# Fitting a minibinder to a DUF1450 protein

How can a helical binder cover sulfur-rich, nonpolar side chains while satisfying the polar groups between them? This site on a DUF1450 domain-containing protein from Bacillaceae posed that problem, with cysteines and methionines lying among asparagines, an aspartate and a histidine-bearing loop.

Target sequence: METRKGAIKPSFSFCLTNLDMYSGVVEQKLRYKGFKTIEFHCLGLCADCMNGSVAIKDENEIVNPEEWLCSE

Starting binder, 82 residues: SPPTVKELASEVDKIMIKYGQEDASVEDLEKAISALKQILEILTRKLASGKLSGEEAEKAIKQIIFLTLMIKRLEEIVEELQ

This is the structural model for those sequences.
Amino acid sequence: METRKGAIKPSFSFCLTNLDMYSGVVEQKLRYKGFKTIEFHCLGLCADCMNGSVAIKDENEIVNPEEWLCSE
Amino acid sequence: SPPTVKELASEVDKIMIKYGQEDASVEDLEKAISALKQILEILTRKLASGKLSGEEAEKAIKQIIFLTLMIKRLEEIVEELQ
Repeated sequence: METRKGAIKPSFSFCLTNLDMYSGVVEQKLRYKGFKTIEFHCLGLCADCMNGSVAIKDENEIVNPEEWLCSE
Repeated sequence: SPPTVKELASEVDKIMIKYGQEDASVEDLEKAISALKQILEILTRKLASGKLSGEEAEKAIKQIIFLTLMIKRLEEIVEELQ
């Protein structure tokens, strides 16, 4: 099945340290489902990142990617 | 008065946004490392105080591990830039 042009799957940006501690499994699940993931040294969300799984969806929305994926 | 964890984390966030835009100096990164170490010290003292519940202590331990890893990453970056 082909994705149509103009149909855009959301992307998810992650902090490397958050991936190491919290988000590694969910990033793999997103990649397996065909979502784009982008990795940075830091997202500028250290207060959130030190506390649990967090990503920036579509470069503008802070989400818990586990909760987002479950609600899909 | 001494800075809070929230204020220190905000300082780090601003610097790391600059770093992601290739706008941060080594001096900026050293300030971020200093701020992270201050947060680490605050949390370590709270944990050592014996005043945290089991759930609070577990959270503090995870935060300390996070901060330790992030400091290590930033120190490696600074070392490579010098």

All structures and binding outcomes described here were computed, not measured. Each round mutated the incumbent, meaning the best design so far.

## Round 1: Val12Leu

Val12Leu made a far poorer predicted binder. In helix 1, valine had rested against target Cys46. Leucine's extra carbon may have crowded that contact, but the variant had no reliable pose to confirm this.

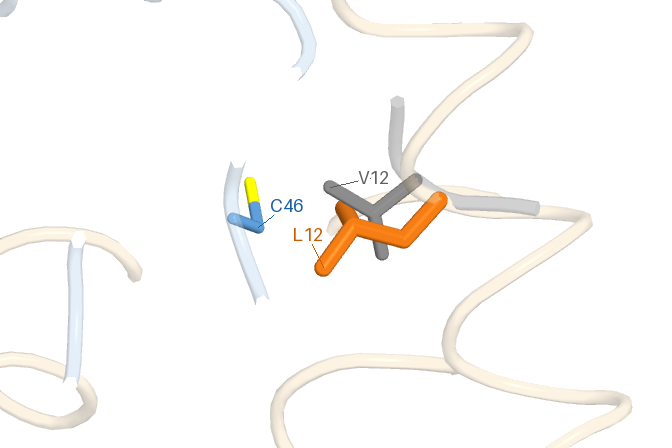
Val12Leu overlaid on the earlier pose near target Cys46, with the old side chain gray, the new one orange and target residues blue. These views use one predicted model apiece and draw its polar contacts as dashes; the text follows the consensus of the predictions, so the two can differ.

## Round 2: Asp13Leu, Lys62Arg, Phe66Trp

With Asp13Leu, Lys62Arg and Phe66Trp, the design ranked far worse. Asp13 had hydrogen-bonded to the backbone of target Leu45 and Cys46. In helix 3, Lys62 had only grazed the target, whereas Phe66 had nestled among target Thr17, Asn18, Met21, Cys49 and Met50. Lost hydrogen bonds or an oversized ring could have been responsible, though the new binding geometry was uncertain.

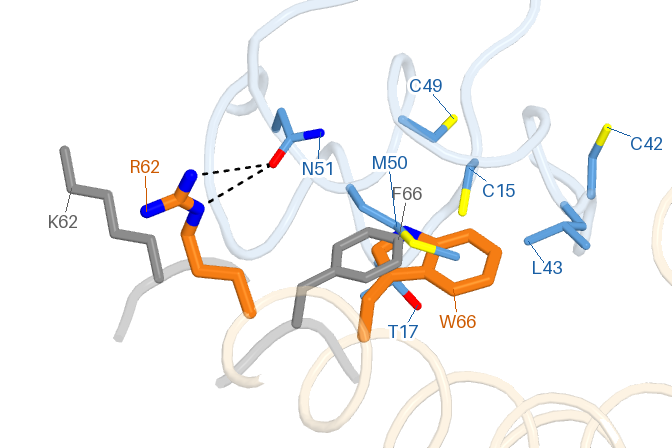
Phe66Trp and Lys62Arg, with target residues including Thr17, Cys49 and Met50.

## Round 3: Asp13Phe

Asp13Phe alone greatly reduced predicted binding. No dependable pose emerged, but phenylalanine cannot replace aspartate's hydrogen bonds to the target loop. Backbone amides suit a carboxylate partner, and covering them with hydrocarbon was probably costly.

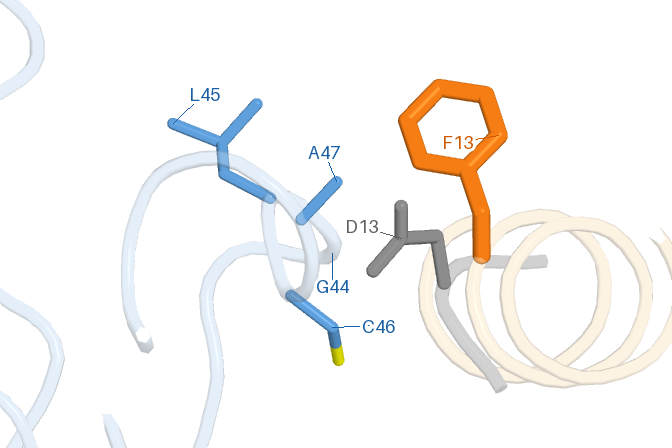
Asp13Phe beside target Gly44, Leu45, Cys46 and Ala47.

## Round 4: Met16Glu, Phe66Leu, Arg73Lys

Together, Met16Glu, Phe66Leu and Arg73Lys were predicted to be severely damaging. Glutamate introduced charge where methionine had covered target Cys42, and leucine removed the central aromatic ring. Lysine shortened a side chain that had hydrogen-bonded to target Thr17 and formed a salt bridge with Asp20. The variant could not be placed reliably, and these effects were inseparable.

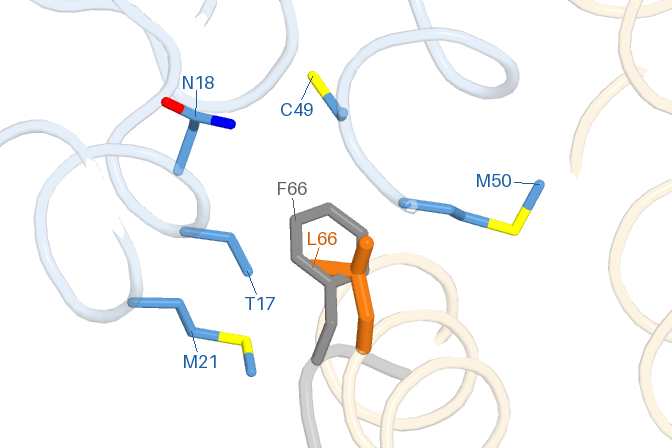
Phe66Leu with target Thr17, Asn18, Met21, Cys49 and Met50.

## Round 5: Ala9Tyr, Gln63His, Arg73Phe

The modelled interaction became much weaker with Ala9Tyr, Gln63His and Arg73Phe. Ala9 had skimmed target Cys46 and Ala47, perhaps leaving little room for tyrosine. Gln63 had touched target Met50 and hydrogen-bonded to Asn51, while Arg73 had made polar contacts unavailable to phenylalanine. Without a trustworthy pose, the cause remained open.

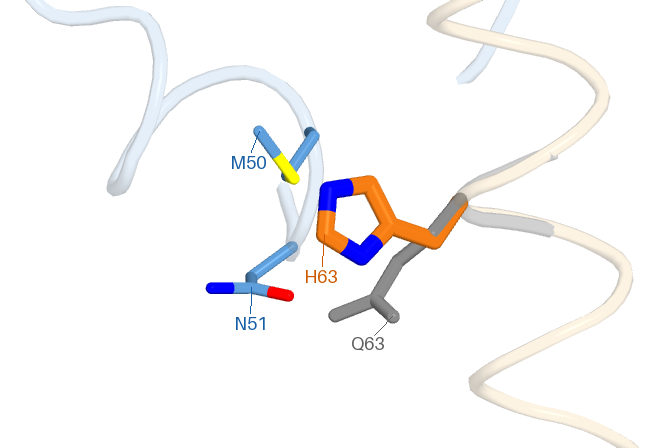
Gln63His overlaid on the earlier pose beside target Met50 and Asn51.

## Round 6: Met16Phe, Tyr19Gln, Gln63Tyr

Combining Met16Phe, Tyr19Gln and Gln63Tyr gave a much poorer predicted binder. The original side chains had met target Cys42, His41 and Met50, respectively. Two flexible residues became rigid rings and another ring disappeared, possibly spoiling the fit, but the new contacts could not be established.

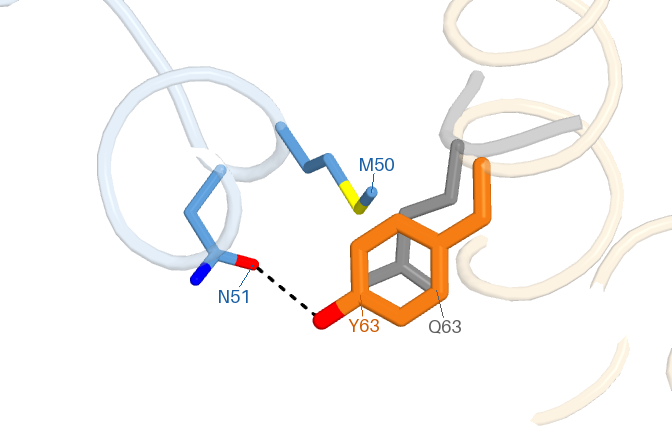
Gln63Tyr near target Met50 and Asn51.

## Round 7: Ala9Ile, Lys59Gln, Gln63Leu

Predicted binding was reduced by Ala9Ile, Lys59Gln and Gln63Leu. Ile9 and Leu63 both contacted target Met50, and Gln59 took over the hydrogen bond to target Asn51. However, binder Val12 left target Cys46, and binder Asp13 lost its packing and hydrogen bond with target Leu45. Those losses may have outweighed the gains, and the starting design remained the incumbent.

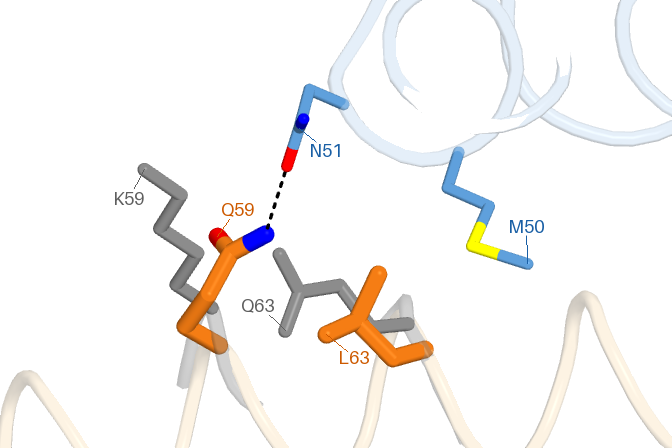
Gln63Leu and Lys59Gln beside target Met50 and Asn51.

## Round 8: Ile17Gln, Gly20Leu, Leu69Arg

With Ile17Gln, Gly20Leu and Leu69Arg, the design ranked better and became the incumbent. Leu20 reached target Leu43, a nonpolar contact that glycine had not offered and a plausible, though unisolated, source of the gain. Position 17 still only brushed target Gly44, while Arg69 kept leucine's contact with target Met21 but not Thr17. Binder Tyr19 and Met70 lost contact with target His41 and Cys46, respectively.

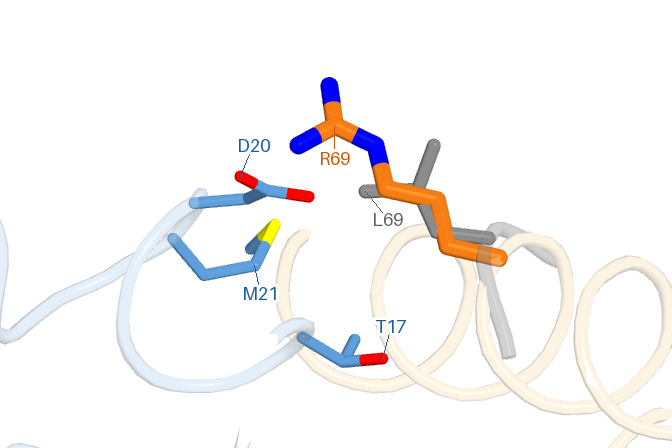
Leu69Arg with target Thr17, Asp20 and Met21.

## Round 9: Leu20Val, Lys62Gln, Phe66Ile

Leu20Val, Lys62Gln and Phe66Ile sharply weakened the modelled interaction. Lys62 had been peripheral, but Leu20 had met target Leu43, and Phe66 had spanned target Met21 and Met50. Shorter, beta-branched replacements may have lacked the reach, although no convincing pose was found.

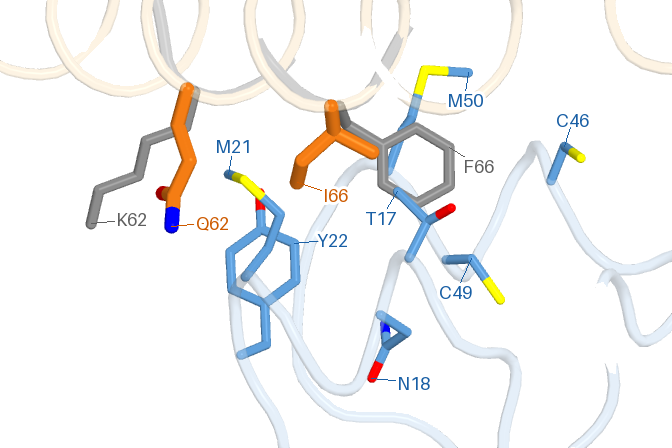
Phe66Ile and Lys62Gln overlaid on the earlier pose, with target residues including Met21, Tyr22 and Met50.

## Round 10: Arg73Tyr

Arg73Tyr improved predicted binding and was carried forward. Position 73 gave up target Leu16, Thr17 and Asp20 to lie against His41, which binder Ile77 no longer touched. Binder Arg69 now supplied the salt bridge to target Asp20, so the ring contact apparently came without sacrificing charge pairing. Binder Gln17 also hydrogen-bonded to the target's Gly44 backbone, and Phe66 reached target Cys46.

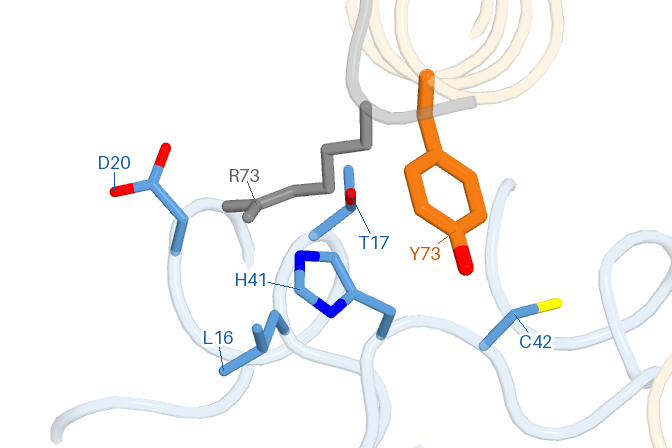
Arg73Tyr with target Leu16, Thr17, Asp20, His41 and Cys42.

## Round 11: Met16Tyr

Met16Tyr produced a poorer predicted binder. Tyrosine kept methionine's contact with target Cys42 and added Gly44, while binder Lys62 and Leu67 gained target Met21 and Met50. Yet binder Val12, Gln17 and Leu20 lost their holds on target Cys46, Gly44 and Leu43, suggesting that the ring disturbed how helix 1 sat.

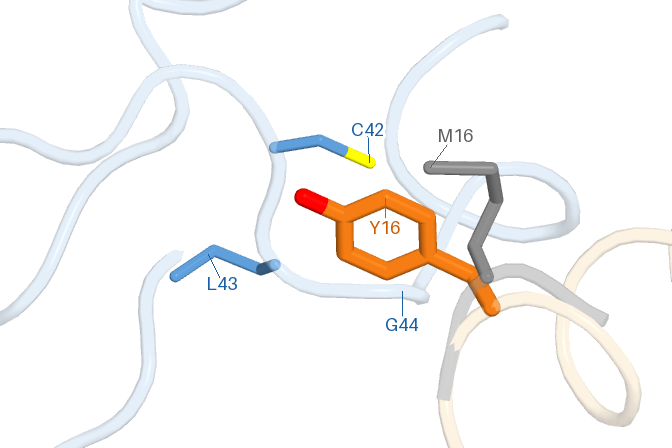
Met16Tyr beside target Cys42, Leu43 and Gly44.

## Round 12: Leu20Asn, Lys62Asp, Phe66His

The combination of Leu20Asn, Lys62Asp and Phe66His ranked far worse. The old residues had lain against target Leu43, Tyr22 and the cysteine–methionine patch, respectively. Smaller polar groups probably suited these surfaces poorly, but the complex was too uncertain to show how.

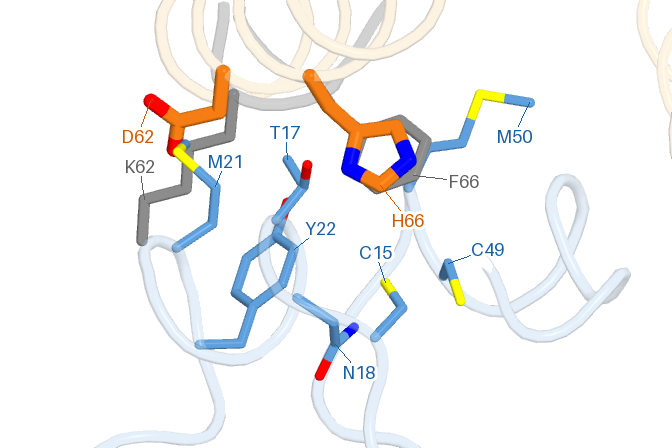
Phe66His and Lys62Asp, with target residues including Met21, Tyr22, Cys49 and Met50.

## Round 13: Met70Ser

Met70Ser was predicted to be highly damaging. Serine exchanged packing against target Cys42 for a hydrogen bond to Thr17. Despite some gains farther along helix 3, binder Phe66 lost target Cys46 and Gln17 lost its backbone bond. The new hydrogen bond seemingly could not compensate for methionine's nonpolar bulk.

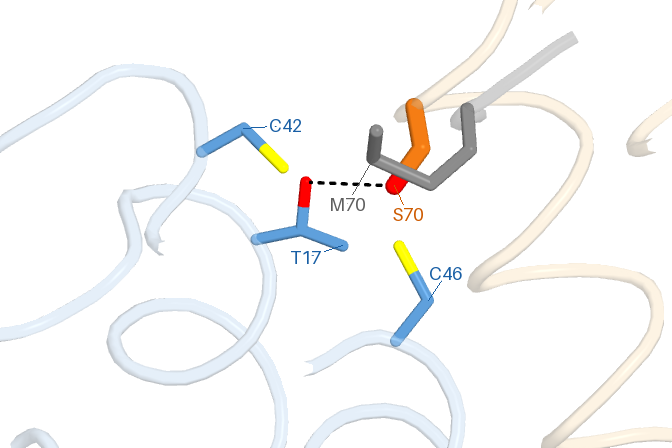
Met70Ser with target Thr17, Cys42 and Cys46.

## Round 14: Met16Tyr, Leu36Phe, Gln38Glu

Together, Met16Tyr, Leu36Phe and Gln38Glu were predicted to be advantageous, and all entered the incumbent. Tyr16 again covered target Cys42 and Gly44, with the same helix 1 losses as in round 11. From helix 2, Phe36 reached target Cys46, which leucine had not steadily touched, while position 38 stayed out of steady contact. Binder Asp13 gained a bond to the target's Leu45 backbone, and binder Val5 and Phe66 gained target Met50 and Cys15.

Since Met16Tyr alone had ranked worse, the helix 2 mutations evidently mattered. Phe36 may have replaced Val12 as a cover for target Cys46, but its effect was not separated from that of Glu38.

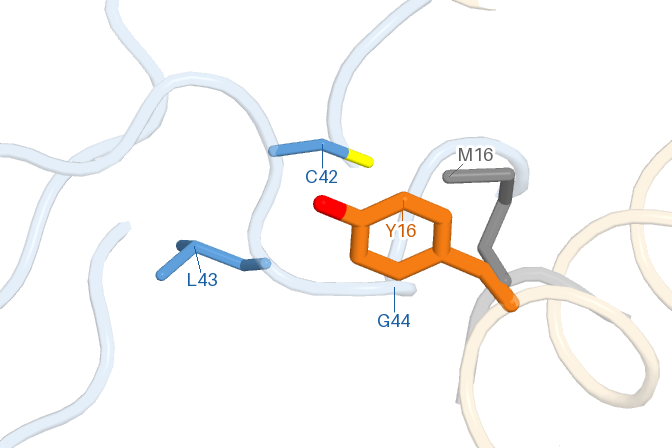
Met16Tyr near target Cys42, Leu43 and Gly44.

## Round 15: Gln17Asn, Lys62Glu, Leu67Phe

Predicted binding fell steeply with Gln17Asn, Lys62Glu and Leu67Phe. Position 17 remained marginal, position 62 traded packing on target Met21 for a hydrogen bond to Tyr22, and position 67 still met target Met50. Binder Phe66 lost target Cys15. These modest changes did not explain so large a drop.

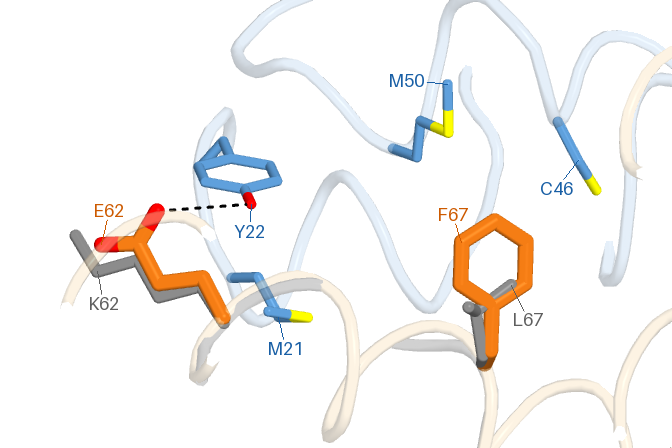
Lys62Glu and Leu67Phe with target Met21, Tyr22, Cys46 and Met50.

## Round 16: Ser10Met, Phe36Leu, Phe66Ile

Ser10Met, Phe36Leu and Phe66Ile left the modelled interaction far weaker. Position 10 still only grazed target Ala47. Leu36 scarcely reached target Cys46, and Ile66 lost target Cys15 and Cys46 while gaining Tyr22. Binder Asp13 also lost its bond to target Leu45. New contacts elsewhere, including binder Ala9 against target Cys46, apparently did not compensate.

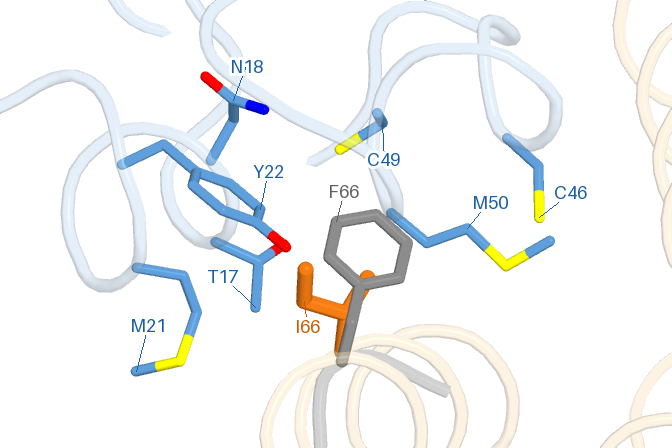
Phe66Ile, with target residues including Met21, Tyr22, Cys46 and Met50.

## What the target wants from a binder

The best design came from round 14 and ranked far better than the start, with a confidently predicted interface. It carried Met16Tyr, Ile17Gln, Gly20Leu, Leu36Phe, Gln38Glu, Leu69Arg and Arg73Tyr.

Final binder: SPPTVKELASEVDKIYQKYLQEDASVEDLEKAISAFKEILEILTRKLASGKLSGEEAEKAIKQIIFLTRMIKYLEEIVEELQ

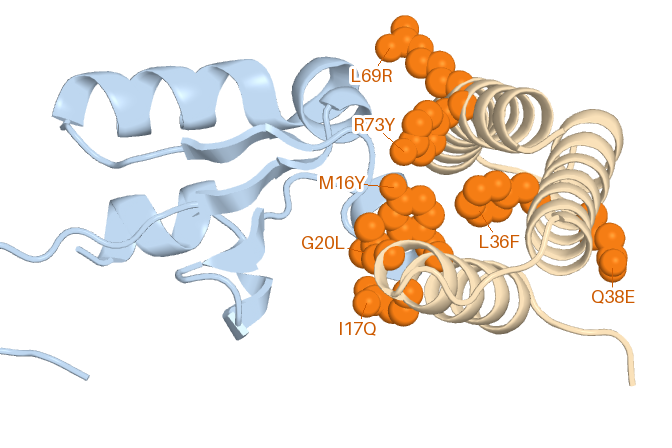
The final complex, with the target pale blue, the binder pale orange and side chains that differ from the start as orange spheres.

The predictions favored a nonpolar centre, with binder Phe66 across the cysteine–methionine patch, Phe36 on target Cys46 and Met70 against target Thr17 and Cys42. Polar anchors surrounded it: Asp13 bonded to the target backbone from Leu45 to Ala47, Gln63 to target Asn51, and Arg69 to target Asp20. With Arg69 present, tyrosine was favored at position 73 beside target His41, whereas Tyr16 was favored only alongside the helix 2 mutations.

The predictions disfavored hydrophobic replacements for Asp13, serine at position 70 and leucine at position 12. Every variant that replaced Phe66 or Gln63 also ranked worse, although each carried other mutations, so the case for keeping those two was less direct.